Mutations in a minibinder against ComEB deoxycytidylate deaminase

Target, ComEB deoxycytidylate deaminase: MELATEATPPPGRLLTKWDFRFLQLAQNIAVWSKDPSTQVGAVIVRPDRTIASLGFNGFARGVDDSEERLAERNIKYLLTVHAEENAILSAHERLSGYWLYTSHHPCDRCASRIVQAGIGRVVCMTTKDYLSRWEESVRNSRVILGEAGIPIDVVELVESQTEEA

Starting binder: MSLSDEEFDKVFESFLSKYGRYENGEDNEDLGENTRVVIIDFDEIDEDELSDDEIIVLIYLLMLRQ

Here is the predicted structure of the unmutated complex.
Amino acid sequence: MELATEATPPPGRLLTKWDFRFLQLAQNIAVWSKDPSTQVGAVIVRPDRTIASLGFNGFARGVDDSEERLAERNIKYLLTVHAEENAILSAHERLSGYWLYTSHHPCDRCASRIVQAGIGRVVCMTTKDYLSRWEESVRNSRVILGEAGIPIDVVELVESQTEEA
Amino acid sequence: MSLSDEEFDKVFESFLSKYGRYENGEDNEDLGENTRVVIIDFDEIDEDELSDDEIIVLIYLLMLRQ
């Protein structure tokens, strides 16, 4: 097995089928979220491409996540643990040099936690609408990761609004 | 499908190079030094030009759409 030099892929390396597999897994995990607006999933992967941890956004374990609380934006914002945070906090091993895949661009808050967890690379999906809605947080996230020397690969998918049925 | 993982990874890389648009922080100071963005516009991909292996790559990308 030839993974010794790949704990953190070199900058400039193109994405592989494995990156898309783990992004797809993060998307599937996101479906478990009760958030009515944005469902987010995250997967943390070891250098040998096995899964170390996963998470989705939601209230902490045991906290009542009724529809009323989830519908009230300020309460939801206060009580929600992000997918990246849940993946980091639920891990049962050190995460130094591991890769984090997430279905949405990490926010500035999660970027700091990703740094402190020792994550060596981030891969995420996003859309233009998501970036515009969270522009400041995304910009700060990239500054935090960049200063910490953590590469982030962003896959932006674009679709026509017209076609197909 | 008989391609080795390495051969298929090369097809993935070639596909993204051909159809992906790239921006990186080395060329745009506002993006952050270690940020790389790949933009994939599905309307710009001509399915009639794809090899069988490239169609599999397209399917992986389409599975990311929700």

All structures and outcomes below were computed by prediction rather than measured.

1. F8I+S17L changed the binder's first helix, where F8 rested against target K17 and S17 had no consistent partner. The pair appeared to have no effect on predicted binding, and the starting design remained the running best. I8 still met target K17 and L17 reached target P9, but binder F12 and Y60 lost packing on target T16 and K17, respectively. Gains and losses may have cancelled.

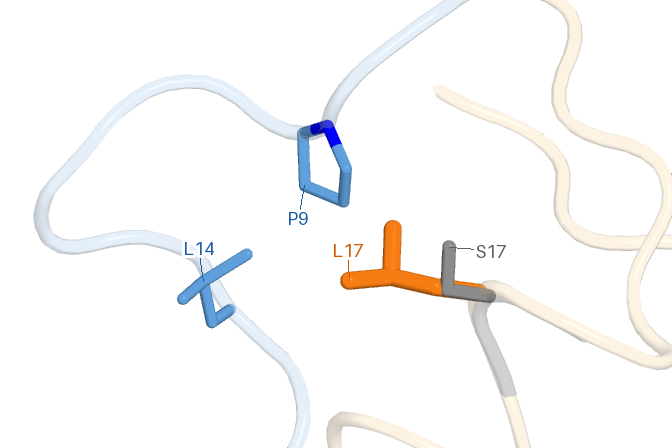
S17L near target P9 and L14, with the old side chain in gray, the new one in orange and target residues in blue. Here and below, any dashes link polar atoms that lie close in one sampled model; only those that persist from model to model count as bonds in the text.

2. I40T+R65Q altered the binder's second strand and its tail. I40 had made backbone hydrogen bonds with target E156 and V158 while leaning on L157, and R65 had formed a salt bridge with target E159. The mutations seemed to hurt predicted binding and were dropped. The binder could not be placed reliably, so contacts offered no explanation. A smaller, polar threonine may suit target L157 poorly, but the lost charge could also have mattered.

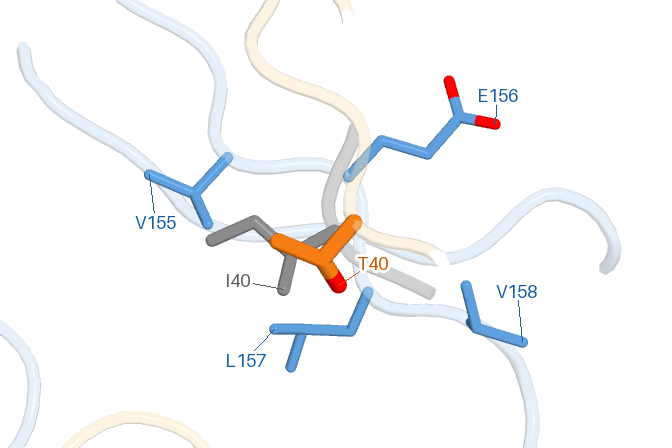
I40T with target V155, E156, L157 and V158.

3. S17A+Y60W replaced the unengaged S17 and, in the binder's second helix, Y60, which touched target K17 and hydrogen-bonded to R21. Predicted affinity was classed as unaltered, and neither mutation was kept. A17 found no partner, while W60 lay against target K17 and R21. Packing along these long side chains may have offset the missing hydrogen bond.

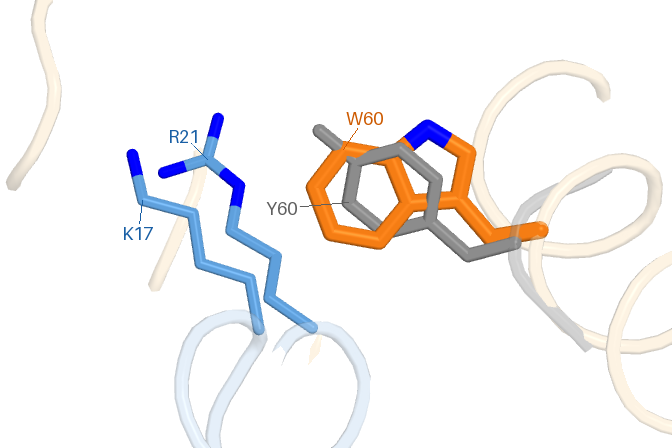
Y60W with target K17 and R21.

4. In R36L+L61M, the original R36 hydrogen-bonded to the backbone of target G12 and paired its main chain with I152 and V154, while binder L61 touched target F20. The variant was expected to bind on par with the running best and was set aside. L36 kept the pairing and met target P10 and R13, whereas M61 only grazed target F20. Backbone bonds need no particular side chain, which probably explained the tolerance at binder position 36.

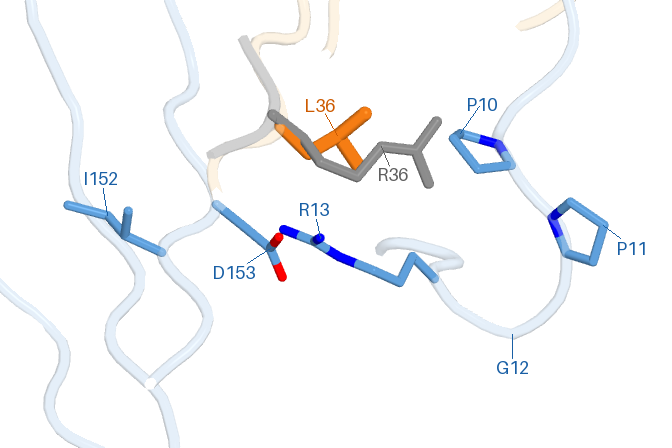
R36L with target P10, G12, R13, I152 and D153.

5. T35I+D41P changed T35, which sat against target R142 and I152, and D41, a binder loop residue touching target V158. The prediction classified the variant as affinity-reducing, and it was discarded. No dependable bound arrangement emerged. Proline might have distorted the backbone just beyond the paired strand, although the loss of the threonine hydroxyl was another possible cause.

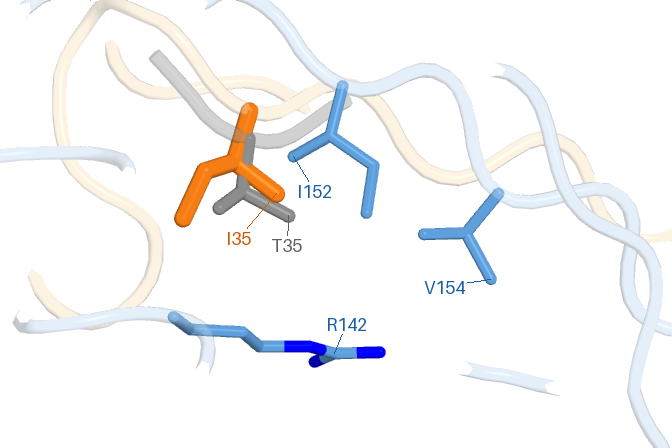
T35I with target R142, I152 and V154.

6. Y22W+R36K enlarged Y22, a first-strand residue without a regular target contact, and replaced the arginine that bonded to the backbone of target G12. Predicted recognition of the target was intact, and the running best stayed unchanged. W22 only brushed target L15. K36 lost the bond to target G12 but stayed paired with I152 and V154, again suggesting that the main chain did most of the work there.

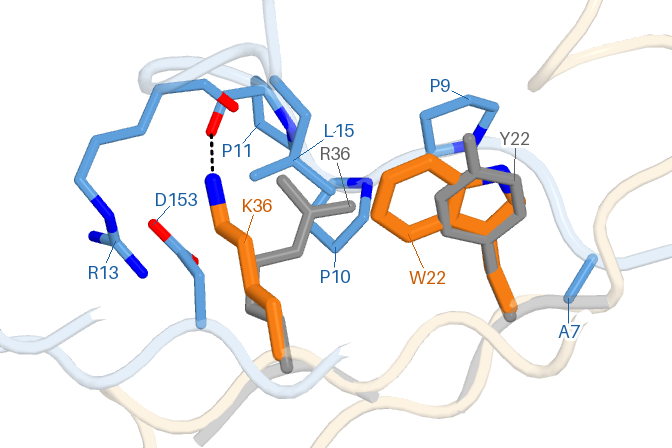
Y22W+R36K with target P9, P10, R13, L15 and D153.

7. I39T+Y60F added a hydroxyl at strand residue I39, which touched target E156, and removed one from Y60, the hydrogen-bond partner of target R21. The pair appeared to improve predicted binding and became the running best. T39 made only faint contact with target E156 and V158, while F60 settled against target K17, F20 and R21. A wholly nonpolar ring may fit better between the target's aromatic ring and the aliphatic stems of its basic residues, though neither mutation was tested alone.

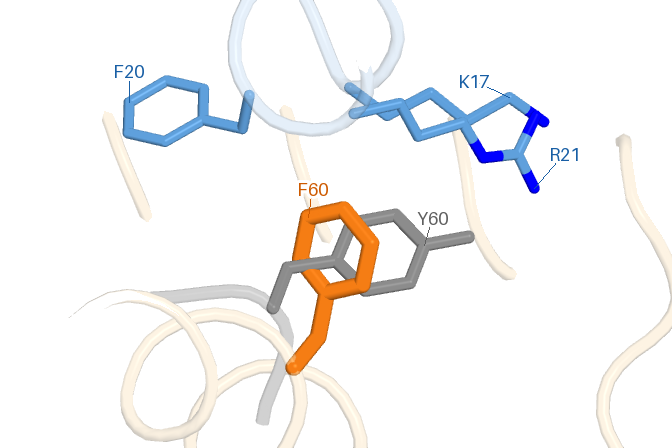
Y60F with target K17, F20 and R21.

8. R36Y+F42E was made on this new background, where R36 contacted target R13 and formed a salt bridge with D153, despite lying near the like-charged R121. Binder loop residue F42 covered target L157 and paired with the V158 backbone. The mutations seemed to hurt modelled binding and were rejected. Both positions kept their backbone pairing, but Y36 lacked the salt bridge and E42 left target L157 for S160. Since leucine had been tolerated at binder position 36, putting a charge beside target L157 was the likelier problem.

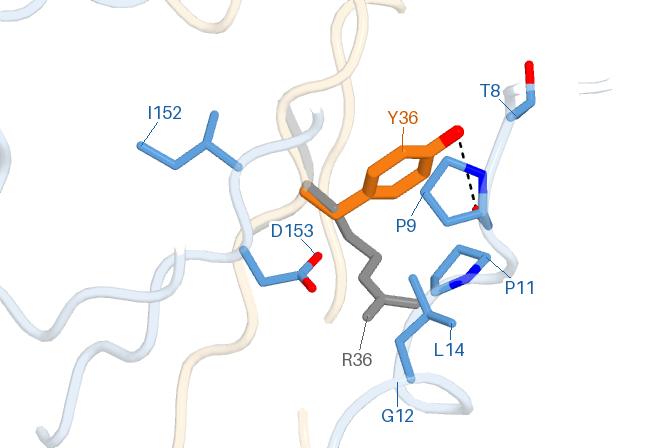
R36Y with target G12, L14, I152 and D153.

9. Y22R+Q66I changed two peripheral binder residues: Y22 had no lasting contact, and terminal Q66 just reached target Q27. Predicted affinity fell into the compromised class, so the variant was dropped. R22 skimmed target G12 and L14, and I66 held no contact. Elsewhere, binder D9 lost its salt bridge with target K17 and binder F12 left target T16. The mutated sites themselves did little to explain the result.

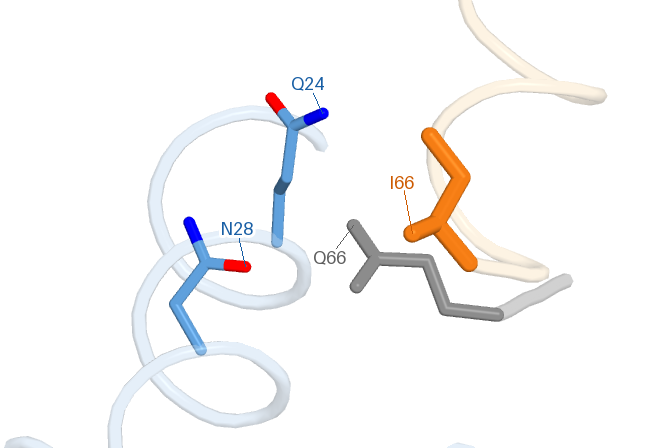
Q66I with target Q24 and N28.

10. L16K+Y22H replaced first-helix L16, which nestled against target L15 and F20, along with the noncontacting Y22. The variant was expected to bind more weakly than the running best and was not kept. K16 hydrogen-bonded to the backbone of target L15 but gave up the hydrophobic packing, and H22 remained unengaged. A polar bond was probably poor compensation for uncovering this nonpolar patch.

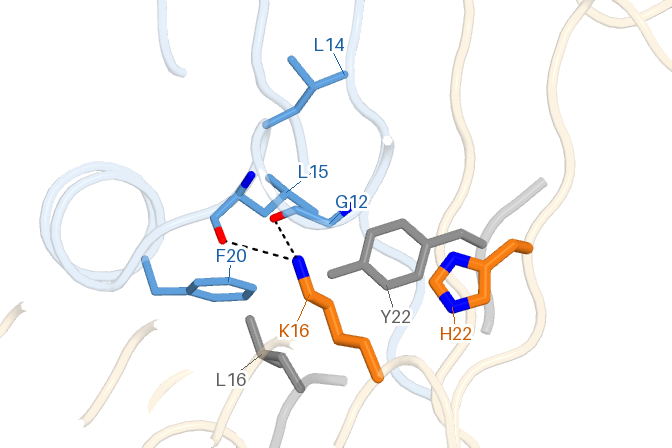
L16K+Y22H with target G12, L14, L15 and F20.

11. L61E+R65H changed L61, which lay against target F20, and R65, the salt-bridge partner of target E159. The computed classification was affinity-reducing, and the running best stood. E61 scarcely reached target F20, while H65 lost target E159 and only glanced off Q27. Methionine had loosened the contact at binder position 61 without a penalty, so the cost more plausibly came from a carboxylate beside the aromatic ring, the missing salt bridge, or both.

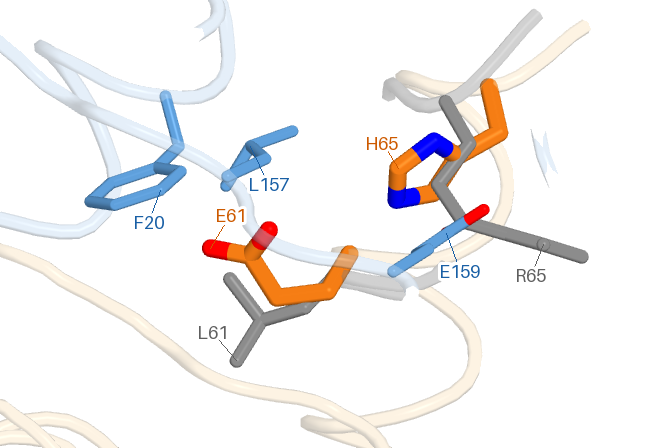
L61E+R65H with target F20, L157 and E159.

12. V38I+L61P altered V38, which touched target L15 and paired with the backbone of V154 and E156, and again replaced binder L61 beside target F20. Modelled recognition of the target was intact, but the variant was not adopted. I38 kept the pairing and rested on target V155, and P61 still met target F20. Proline often disrupts helices, but here its nonpolar ring and its place near the helix end may have made it acceptable.

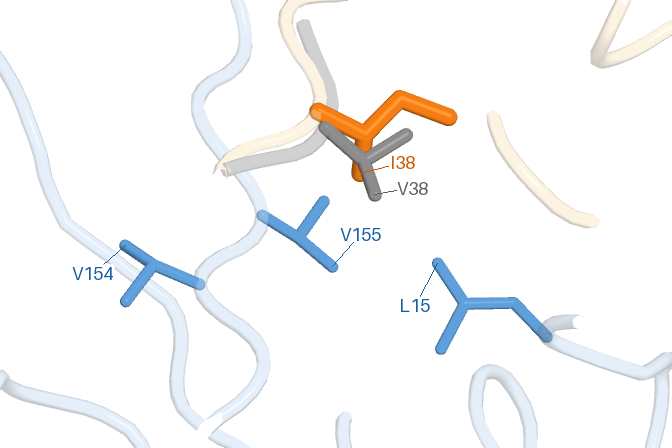
V38I with target L15, V154 and V155.

13. F42S+F60Y removed the ring covering target L157 and restored tyrosine where F60 contacted target K17, F20 and R21. The pair appeared to impair predicted binding and was discarded. S42 hydrogen-bonded to the backbone of target V158 but no longer covered L157, and Y60 made only marginal contact with target F20, R21 and Q24. Both mutations added polarity and lost packing, so either could have been responsible.

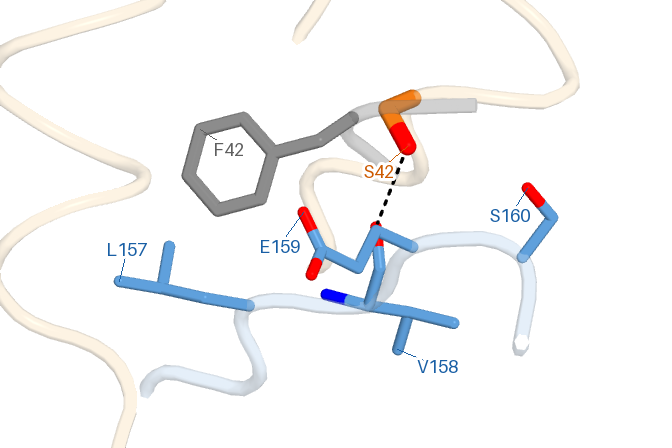
F42S with target L157, V158, E159 and S160.

14. F12Q+F42L replaced two binder rings, F12 against target T16, K17 and F20, and F42 against target L157. The mutations seemed not to matter for predicted binding and were not carried forward. Q12 stayed on target F20 and hydrogen-bonded to the L15 backbone. L42 kept the backbone bond to target V158 and leaned on E159. Neither binder position apparently required an aromatic side chain.

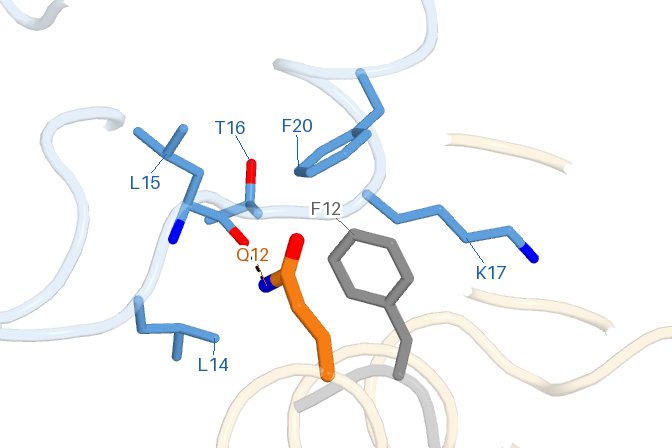
F12Q with target L14, L15, T16, K17 and F20.

15. I40R+L64M changed I40, the strand residue on target L157, and second-helix L64, which sat among target F20, L23, Q24, M125 and L157. Predicted affinity was classed as severely compromised, and the variant was rejected. No trustworthy complex was obtained, leaving the new contacts unknown. A long, charged arginine probably suited this hydrophobic surface badly, consistent with the earlier variant containing I40T, although the more flexible methionine could have contributed.

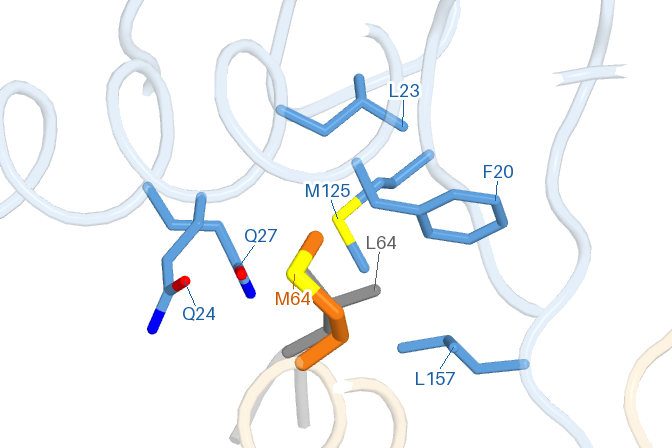
L64M with target F20, L23, Q24, Q27, M125 and L157.

16. N34Q+T35I lay at the entrance to the binder's second strand. N34 had hydrogen-bonded to the backbone of target G146 and I152, and T35 had touched target R142 and I152. Weaker binding than the running best was predicted, and the pair was dropped. Q34 kept the bond to target I152 but exchanged the G146 bond for contact with G149, while I35 retained the threonine's partners. Both variants containing T35I had fared worse, hinting at a preference for threonine that the contacts did not explain.

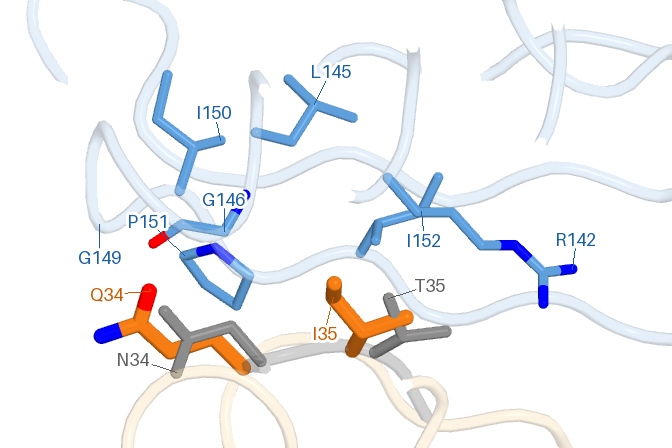
N34Q+T35I with target R142, G146, G149 and I152.

17. T39N+D41L replaced T39, in light contact with target E156 and V158, and D41, which rested on target V158. The prediction classified the variant as strongly affinity-reducing, and it was discarded. The binder's placement was too uncertain to read contacts from. Asparagine favors strands less than the branched threonine or isoleucine and may have unsettled the pairing, or leucine may have suited the loop poorly.

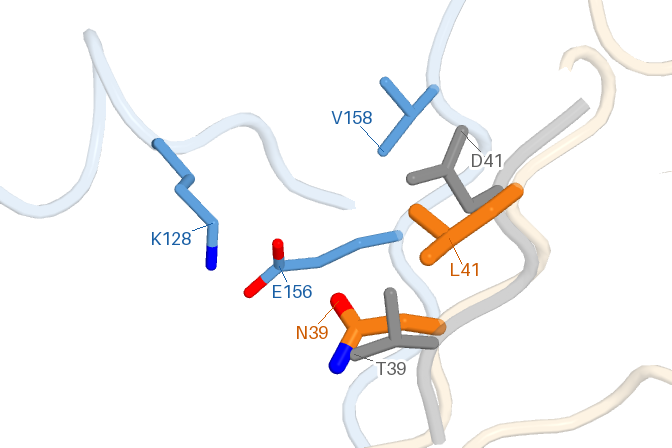
T39N+D41L with target K128, E156 and V158.

18. V37A+D41E shortened strand residue V37, then touching target E156, and lengthened the acidic side chain beside target V158. Predicted recognition of the target remained intact, and the running best was retained. A37 made slight contact with target V154, and E41 still lay on target V158. Bulk at binder position 37 seemed dispensable, and glutamate probably preserved the loop's polar character.

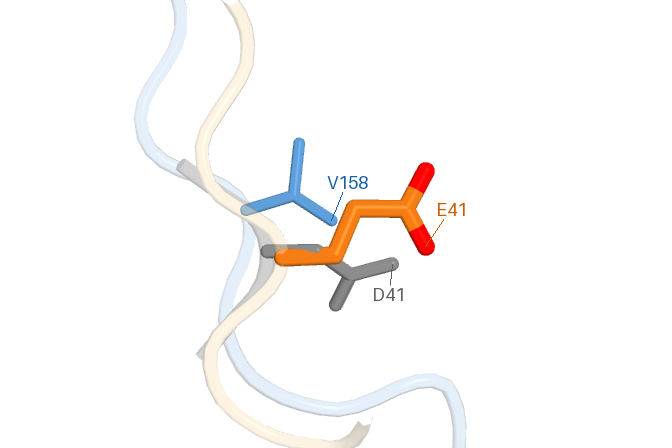
D41E with target V158.

19. F12L+D41N replaced the ring that contacted target T16, K17 and F20 and neutralized the aspartate on target V158. The pair appeared to improve predicted binding greatly and became the running best. L12 kept target T16 and F20 but released K17, and N41 stayed on target V158. Binder D9 traded its salt bridge with target K17 for a bond to that residue's backbone and packing on T16. Leucine may have let the helix seat better, and asparagine may have eased repulsion near target E156 and E159, but their contributions could not be separated.

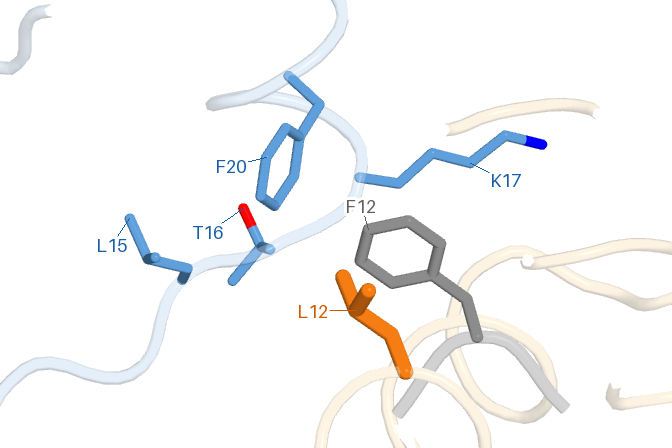
F12L with target L15, T16, K17 and F20.

The best design overall carried F12L+I39T+D41N+Y60F. It had a confidently modelled interface and was predicted to bind far better than the starting design.

Final binder: MSLSDEEFDKVLESFLSKYGRYENGEDNEDLGENTRVVTINFDEIDEDELSDDEIIVLIFLLMLRQ

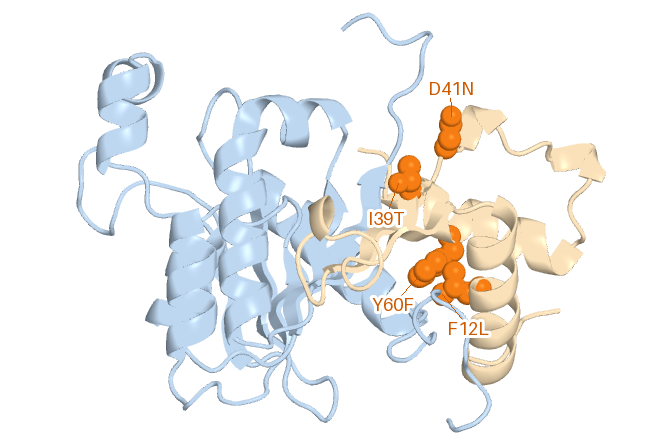
The whole final complex, with the target in pale blue, the binder in pale orange and the side chains that differ from the start as orange spheres.

The predictions favored a binder that paired a strand with target I152 to V158, using the backbone of binder positions 34, 36, 38 and 40. Along that stretch they favored asparagine at 34, threonine at 35 and 39, and hydrophobic isoleucine at 40 against target L157. Binder position 36 accepted arginine, lysine or leucine, 37 accepted alanine and 38 accepted isoleucine. In the following loop, the preference was for a polar residue at 41, with asparagine in the best design, and phenylalanine or leucine at 42.

They also favored nonpolar cover for target F20 and its neighbors from both binder helices, best supplied by leucine at 12, 16, 61 and 64 and phenylalanine at 60. Predicted binding fell in variants that put charge at binder positions 16, 40, 42 or 61, a small polar residue at 40 or 42, isoleucine at 35, asparagine at 39, or proline or leucine at 41. It also fell whenever binder R65 was replaced, or binder Y22 became arginine or histidine. Because every variant carried two mutations, each single-position preference remained an inference.